The target is aspartate racemase from Bacteroidota.

Target sequence: MQSKIKHIGILGGMGMSSTILMQKYLFEMHRHNYKSRPLPLVTYYIVDIKKVFEYQFAGQWKPYADYLSECIIKLEKSKCDFVSIAAVTPHIVYDSLCEKAKIPLLNIFANTAHEFEKKKIDSVLLLATSFTAKAGLFERNIKKSVKKVILPNKKDQEFLDSLIYRSLAVGEKKESYKNEISRLIGKYDCDGVVLGCTDLPLVFSQKDTSIPVIDTLRCHASATLRYSYRSE

Starting minibinder: GEEEKAEKEYKEFKKEMKKLMKEAMKELDKRLSSPDSKDNKEEREEEIEEAKMRLAEKFAEELAFMQLYVENQRKKAKKKS

Here is the predicted structure of the unmutated complex.
Amino acid sequence: MQSKIKHIGILGGMGMSSTILMQKYLFEMHRHNYKSRPLPLVTYYIVDIKKVFEYQFAGQWKPYADYLSECIIKLEKSKCDFVSIAAVTPHIVYDSLCEKAKIPLLNIFANTAHEFEKKKIDSVLLLATSFTAKAGLFERNIKKSVKKVILPNKKDQEFLDSLIYRSLAVGEKKESYKNEISRLIGKYDCDGVVLGCTDLPLVFSQKDTSIPVIDTLRCHASATLRYSYRSE
Amino acid sequence: GEEEKAEKEYKEFKKEMKKLMKEAMKELDKRLSSPDSKDNKEEREEEIEEAKMRLAEKFAEELAFMQLYVENQRKKAKKKS
């Protein structure tokens, strides 16, 4: 007898772009790595995006966490066996969410750390926007799994910010962007590169460099499917 | 001290963010004003609206991390005082 496949709950909308990308990754990975297995049941709860944006803008983390906990309760009532949050930002309040949740909440940083171990990565260059990098959420959570987290210098970070925003505005993948990112990576002595922005996979991938490229949302999606098929 | 440094960095980042958003919005306005897309007007309008959504989502994410950064620096300043 096959063990029961766990029902996936996805908390999404923070943003919708990352939620759509998460679903794309789940579907691709099922097709490539699990096609002999049934596709798991997936229930999405898309938050009230305007409400979430307002809490984030005001820095009101308590109401933010309370609201997300309410959304997780709805996924519990929909018979989800666990929850994956399809964005990095809500992990600011991950501990608060775990205190109220009655089913497991997967952690995107723990899932990324699993990949560091598999690929024997000791030092990483973090590619993210200035505020994402400076806030320290990535660094604090992943440095327990790697010996060193490297941040780009000021000029490289300004270039990266500009590239990310211009890429979002035009919606184009430009060949020059992958070359410029590769050149930037070459300035740093690192075992791997973390894509801390869901928009970077659109213009830069493993094919563009010889060192491991770690896409945090892809790591999270992989762990989500793995957990769904895992026996208790 | 550390609090004054954090507030100065906060102001600098806020200014940089506004500049990046202005540049992105100018790029969208150029695409919106293009006359050569008459045959594909509906598709172009959808693409531009999707780009506006992506930019708004990214801006909201950046604001969240900016607030987290400032809070962390204020906590460090209080511990040292």

The structures and all effects on binding described here are a model's predictions, presumably reasonable but not measured.

The first variant was E27A+F65S. Binder Glu27, in helix 1, only grazed target Ala169, while Phe65, in helix 2, lay against target Thr89, Ile92, Phe131, Thr132, Ala135 and Leu137. The variant was a poorer predicted binder, so the starting design remained the reference. Ala27 made no lasting contact, and Ser65 reached only Phe131. Emptying a largely hydrophobic pocket was the likely cost, although neither mutation was tested alone.

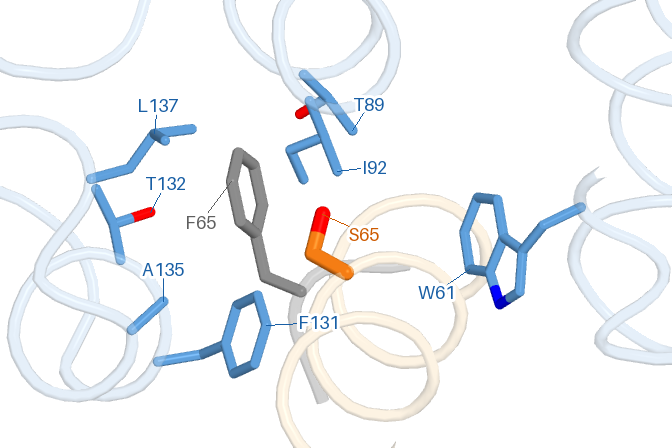
F65S with target Thr89, Ile92, Phe131 and Leu137, showing the old side chain in gray, the new one in orange and target residues in blue. These views use one predicted model apiece and draw its polar contacts as dashes; a bond that most other predictions lack is treated as absent in the text.

M17L changed a helix 1 methionine that rested on target Tyr165. Predicted binding stayed about the same, and the mutation was not kept. Leu17 touched both Tyr165 and Phe131, suggesting that either hydrophobic side chain could cover these rings.

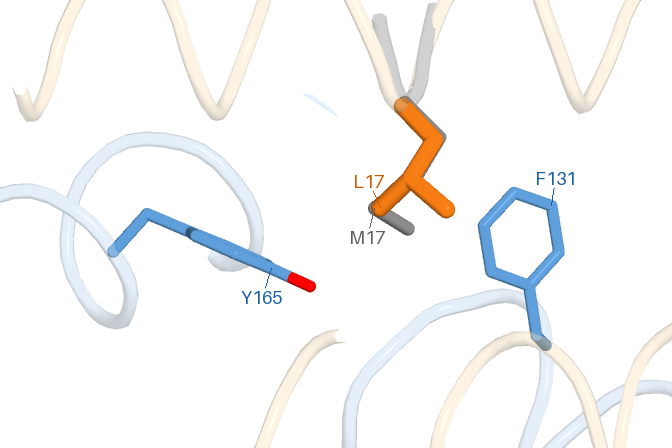
M17L with target Phe131 and Tyr165.

L68V+E71D shortened two helix 2 residues: Leu68, which contacted target Ile92 and Ala135, and Glu71, which brushed target Trp61. The modelled interface was essentially as good as before, and the reference stood. Val68 kept the leucine's partners and Asp71 hydrogen-bonded to Trp61, but binder Gln67 lost its bond to the backbone of target Phe57. Small gains and losses may have cancelled.

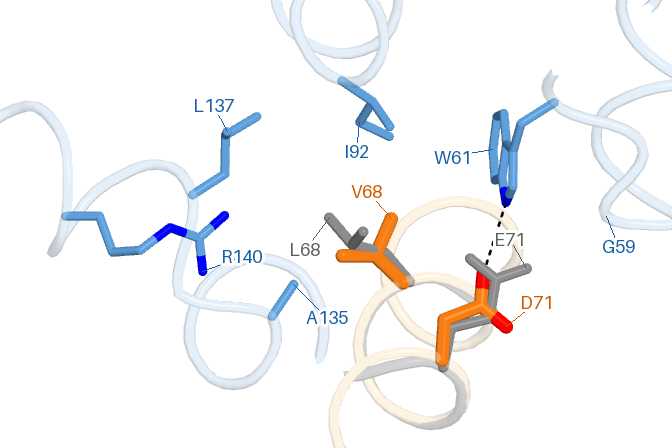
L68V+E71D with target Trp61, Ile92 and Ala135.

E62L+E71L replaced two helix 2 glutamates. Glu62 hydrogen-bonded to target Thr129 and Thr132 and lay against Phe131, whereas Glu71 had just its light contact with Trp61. The modelled interaction got weaker, and the pair was dropped. The binder could not be placed reliably, so the new contacts were unknown. Leucine cannot hydrogen-bond to the threonine hydroxyls, making position 62 the likelier, though unproven, cause.

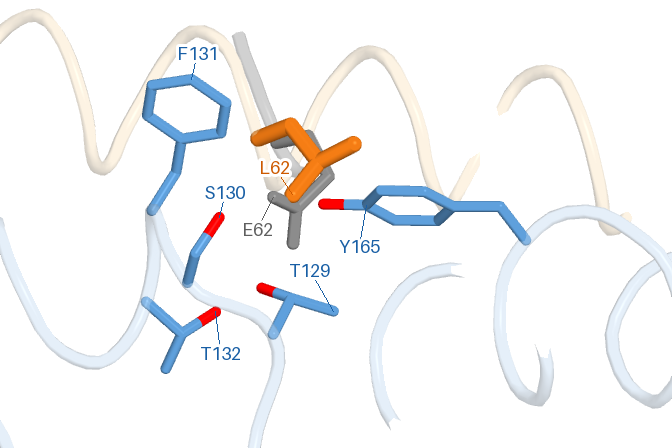
E62L with target Thr129, Phe131 and Thr132.

E61D shortened the helix 2 glutamate that hydrogen-bonded to target Thr89. The change was computed to be roughly neutral and was not adopted. Asp61 made the same bond, so either carboxylate apparently served.

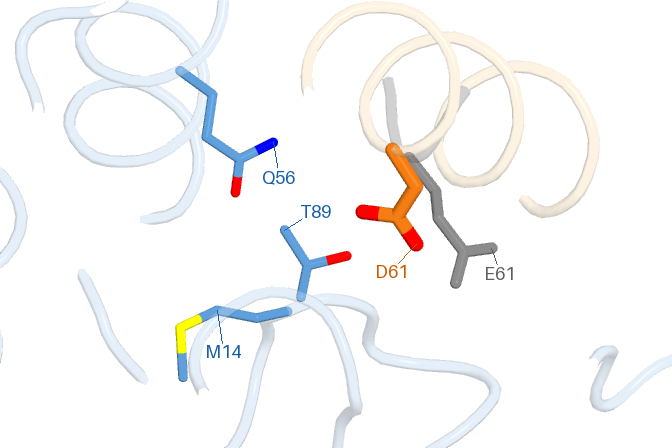
E61D with target Met14, Gln56 and Thr89.

S81Q altered the binder's last residue, a loop serine with no persistent target contact. Expected binding hardly moved, and the reference was retained. Gln81 also stayed clear of the target, which probably explained the indifference.

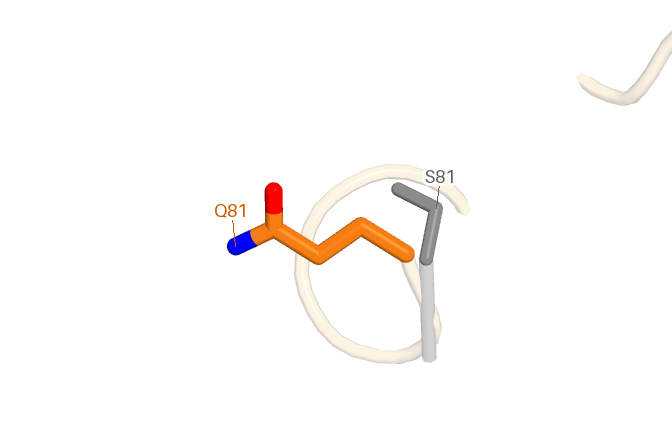
S81Q, with no target residue near enough to be drawn.

K58Q replaced a helix 2 lysine lying along target Tyr165 and Leu168. The variant was a comparable predicted binder and was not carried forward. Gln58 made only glancing contacts, and binder Arg54 and Leu55 lost Leu168. New interactions, including a hydrogen bond from binder Glu62 to Tyr165, may have compensated.

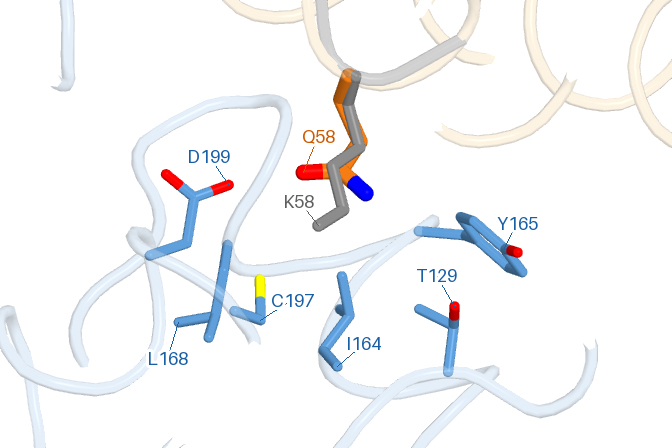
K58Q with target Thr129, Tyr165, Leu168 and Asp199.

L63M changed a helix 2 leucine that sat against target Phe57. The modelled interface improved, and this variant became the reference. Met63 had the same partner, while farther away binder Ala24 gained target Tyr165, and binder Leu28 and Ala51 gained target Ala169. The flexible methionine may have let the helices settle differently, but its own contacts did not explain the gain.

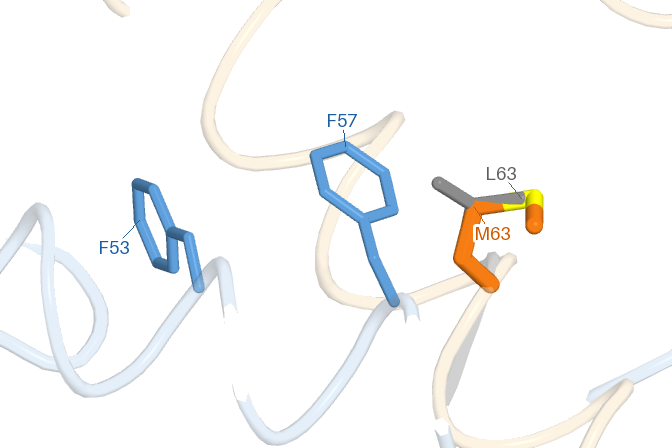
L63M with target Phe53 and Phe57.

E62D+F65Y combined two helix 2 mutations. In the reference, Glu62 hydrogen-bonded to target Thr129, and Phe65 filled the pocket around target Thr89, Ile92 and Leu137. The variant was expected to be a stronger binder and took over as the reference. Asp62 hydrogen-bonded to Thr129, Thr132 and Tyr165 and touched Phe131. Tyr65 retained most of the ring's packing and added a hydrogen bond to Thr89. Both plausibly satisfied target hydroxyls within a hydrophobic patch, but their contributions could not be separated.

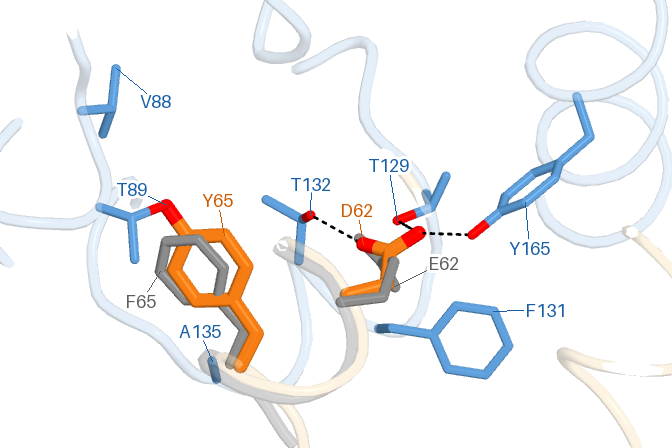
E62D+F65Y with target Thr89, Thr129, Thr132 and Tyr165.

L20R put a charge in helix 1, where Leu20 contacted target Phe131, Asp161, Ser162 and Tyr165. It was computed to be unfavorable and was discarded. Arg20 formed a salt bridge with Asp161 and still touched Tyr165, but gave up Phe131 and Ser162. The ion pair apparently did not repay the lost packing.

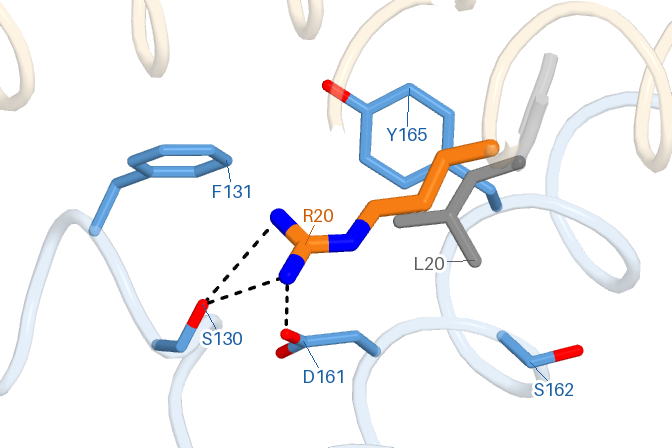
L20R with target Phe131, Asp161, Ser162 and Tyr165.

K58N returned to binder Lys58, which by then lay against target Thr129, Tyr165, Leu168 and Cys197 and hydrogen-bonded to Thr132. The modelled interaction got much weaker, so the lysine stayed. Asn58 kept only Tyr165 and added a hydrogen bond to target Asp199. Since glutamine had been tolerated, albeit in an earlier reference, short reach or asparagine's poor fit in helices seemed a better explanation than lost charge alone.

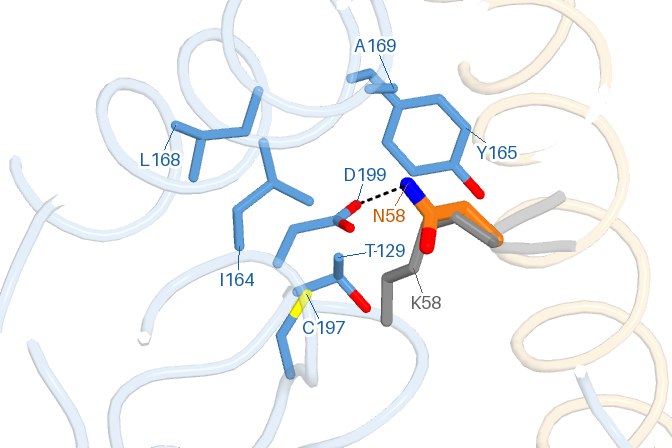
K58N with target Thr129, Tyr165, Leu168, Cys197 and Asp199.

E61Q+A64K changed two helix 2 residues: Glu61, hydrogen-bonded to target Thr89, and Ala64, which touched target Gln56. The modelled interface deteriorated, and neither mutation was kept. Gln61 only skimmed Thr89 and Asp199. Lys64 reached target Trp61, Thr89 and Ile92 and hydrogen-bonded to target Tyr64, while binder Lys58 lost both its threonine partners. The weakened Thr89 contact or a bulky charge in a hydrophobic spot could each have been responsible.

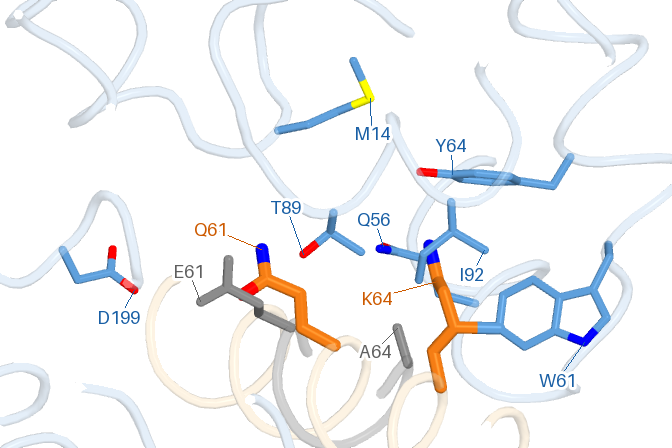
E61Q+A64K with target Gln56, Trp61, Tyr64, Thr89 and Ile92.

E9D+M63L shortened helix 1 Glu9, which formed a salt bridge with target Lys134, and restored leucine where Met63 touched target Phe57. Predicted binding was little changed, and the reference held. Asp9 lost the bridge, while Leu63 kept Phe57. The bridge thus seemed dispensable, and methionine's earlier advantage may have depended on its surroundings.

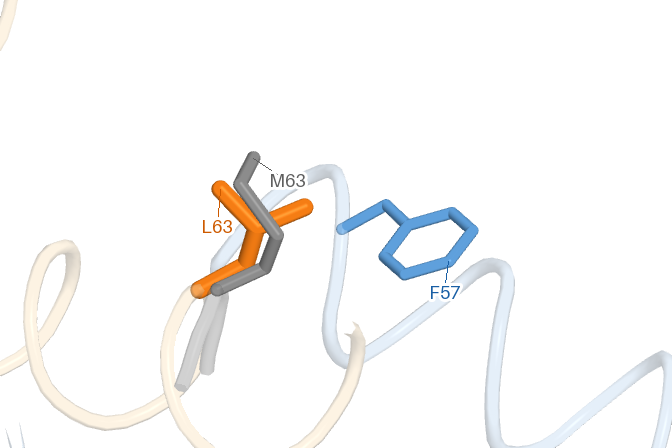
M63L with target Phe57.

Q67F replaced a helix 2 glutamine that hydrogen-bonded to the backbone of target Phe57 and touched Gly59. The modelled interaction was about equally strong, and the mutation was left out. Phe67 lay across target Phe57, Ala58 and Gly59, seemingly an even trade of a hydrogen bond for packing.

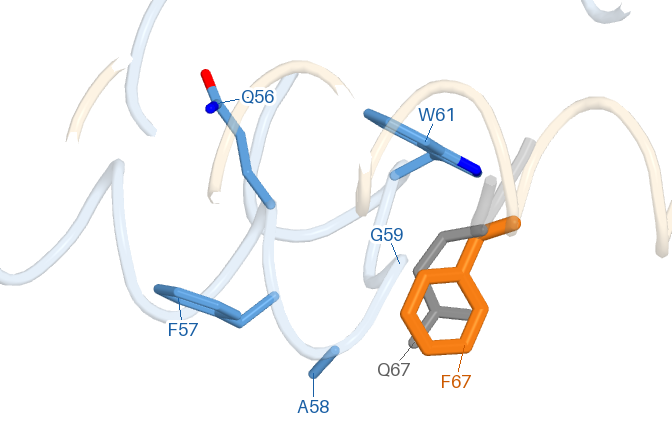
Q67F with target Phe57, Ala58 and Gly59.

E57S trimmed a helix 2 glutamate that touched target Gly15 and hydrogen-bonded to the backbone of Met16 and Ser17 and to the Ser17 side chain. The variant was a better predicted binder and became the reference. Ser57 gave up those bonds and rested against target Phe53. Binder Arg54 gained a hydrogen bond to the backbone of target Ala169, and binder Glu71 gained one to target Trp61. Burying the carboxylate may have cost more than its bonds returned, though the contacts alone did not show this.

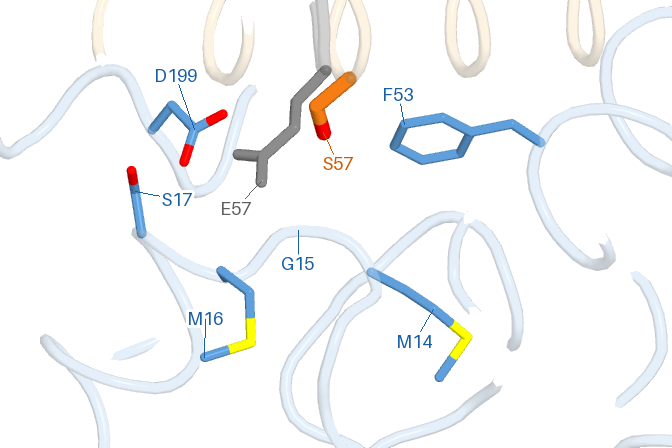
E57S with target Gly15, Met16, Ser17 and Phe53.

A60S+M66I changed helix 2 residues Ala60 and Met66, which contacted target Phe53 and Phe131, respectively. The pair was computed to make little difference and was not retained. Both contacts survived, and Ser60 added hydrogen bonds to target Gln56 and the Phe53 backbone. These perhaps merely replaced bonds to water.

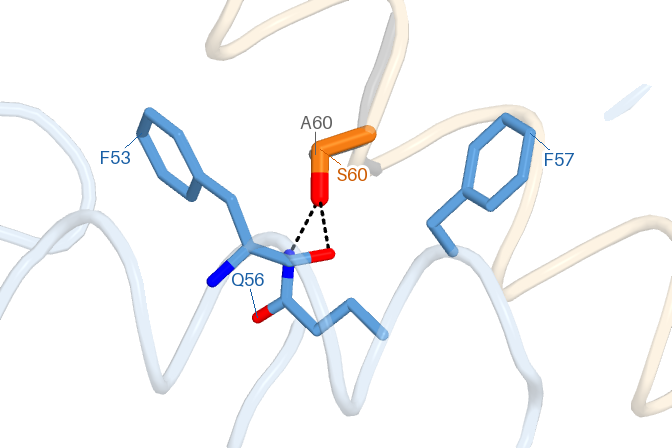
A60S with target Phe53, Gln56 and Phe57.

The best design overall carried E57S+E62D+L63M+F65Y. It was a far better predicted binder than the start, with a confidently modelled interface.

Final sequence: GEEEKAEKEYKEFKKEMKKLMKEAMKELDKRLSSPDSKDNKEEREEEIEEAKMRLASKFAEDMAYMQLYVENQRKKAKKKS

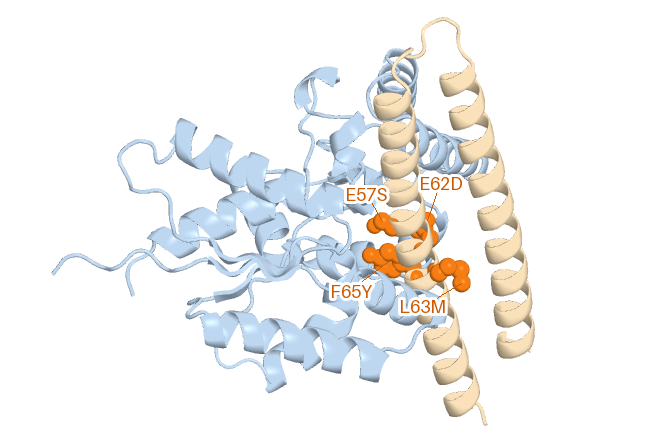
The final complex, with the target in pale blue, the binder in pale orange and the side chains that differ from the start as orange spheres.

The predictions favored an interface carried mainly by binder helix 2. They preferred an aromatic residue at 65 in the pocket by target Ile92 and Leu137, and did best with Tyr65 bonding to target Thr89 alongside Asp62 bonding to target Thr129, Thr132 and Tyr165. Binder position 58 suited a long side chain beside target Tyr165 and Leu168, position 57 a small serine, and position 63 methionine or leucine against target Phe57. Either acid served at 61. In helix 1, hydrophobic residues at 17 and 20 covered target Phe131 and Tyr165.

The predictions argued against Asn58 and Arg20 and, less certainly because they were tested in pairs, against Ser65, Leu62 and Gln61 with Lys64. Binder positions 9, 60, 66, 67, 68, 71 and 81 tolerated some change, and extra hydrogen bonds or salt bridges did not reliably strengthen predicted binding.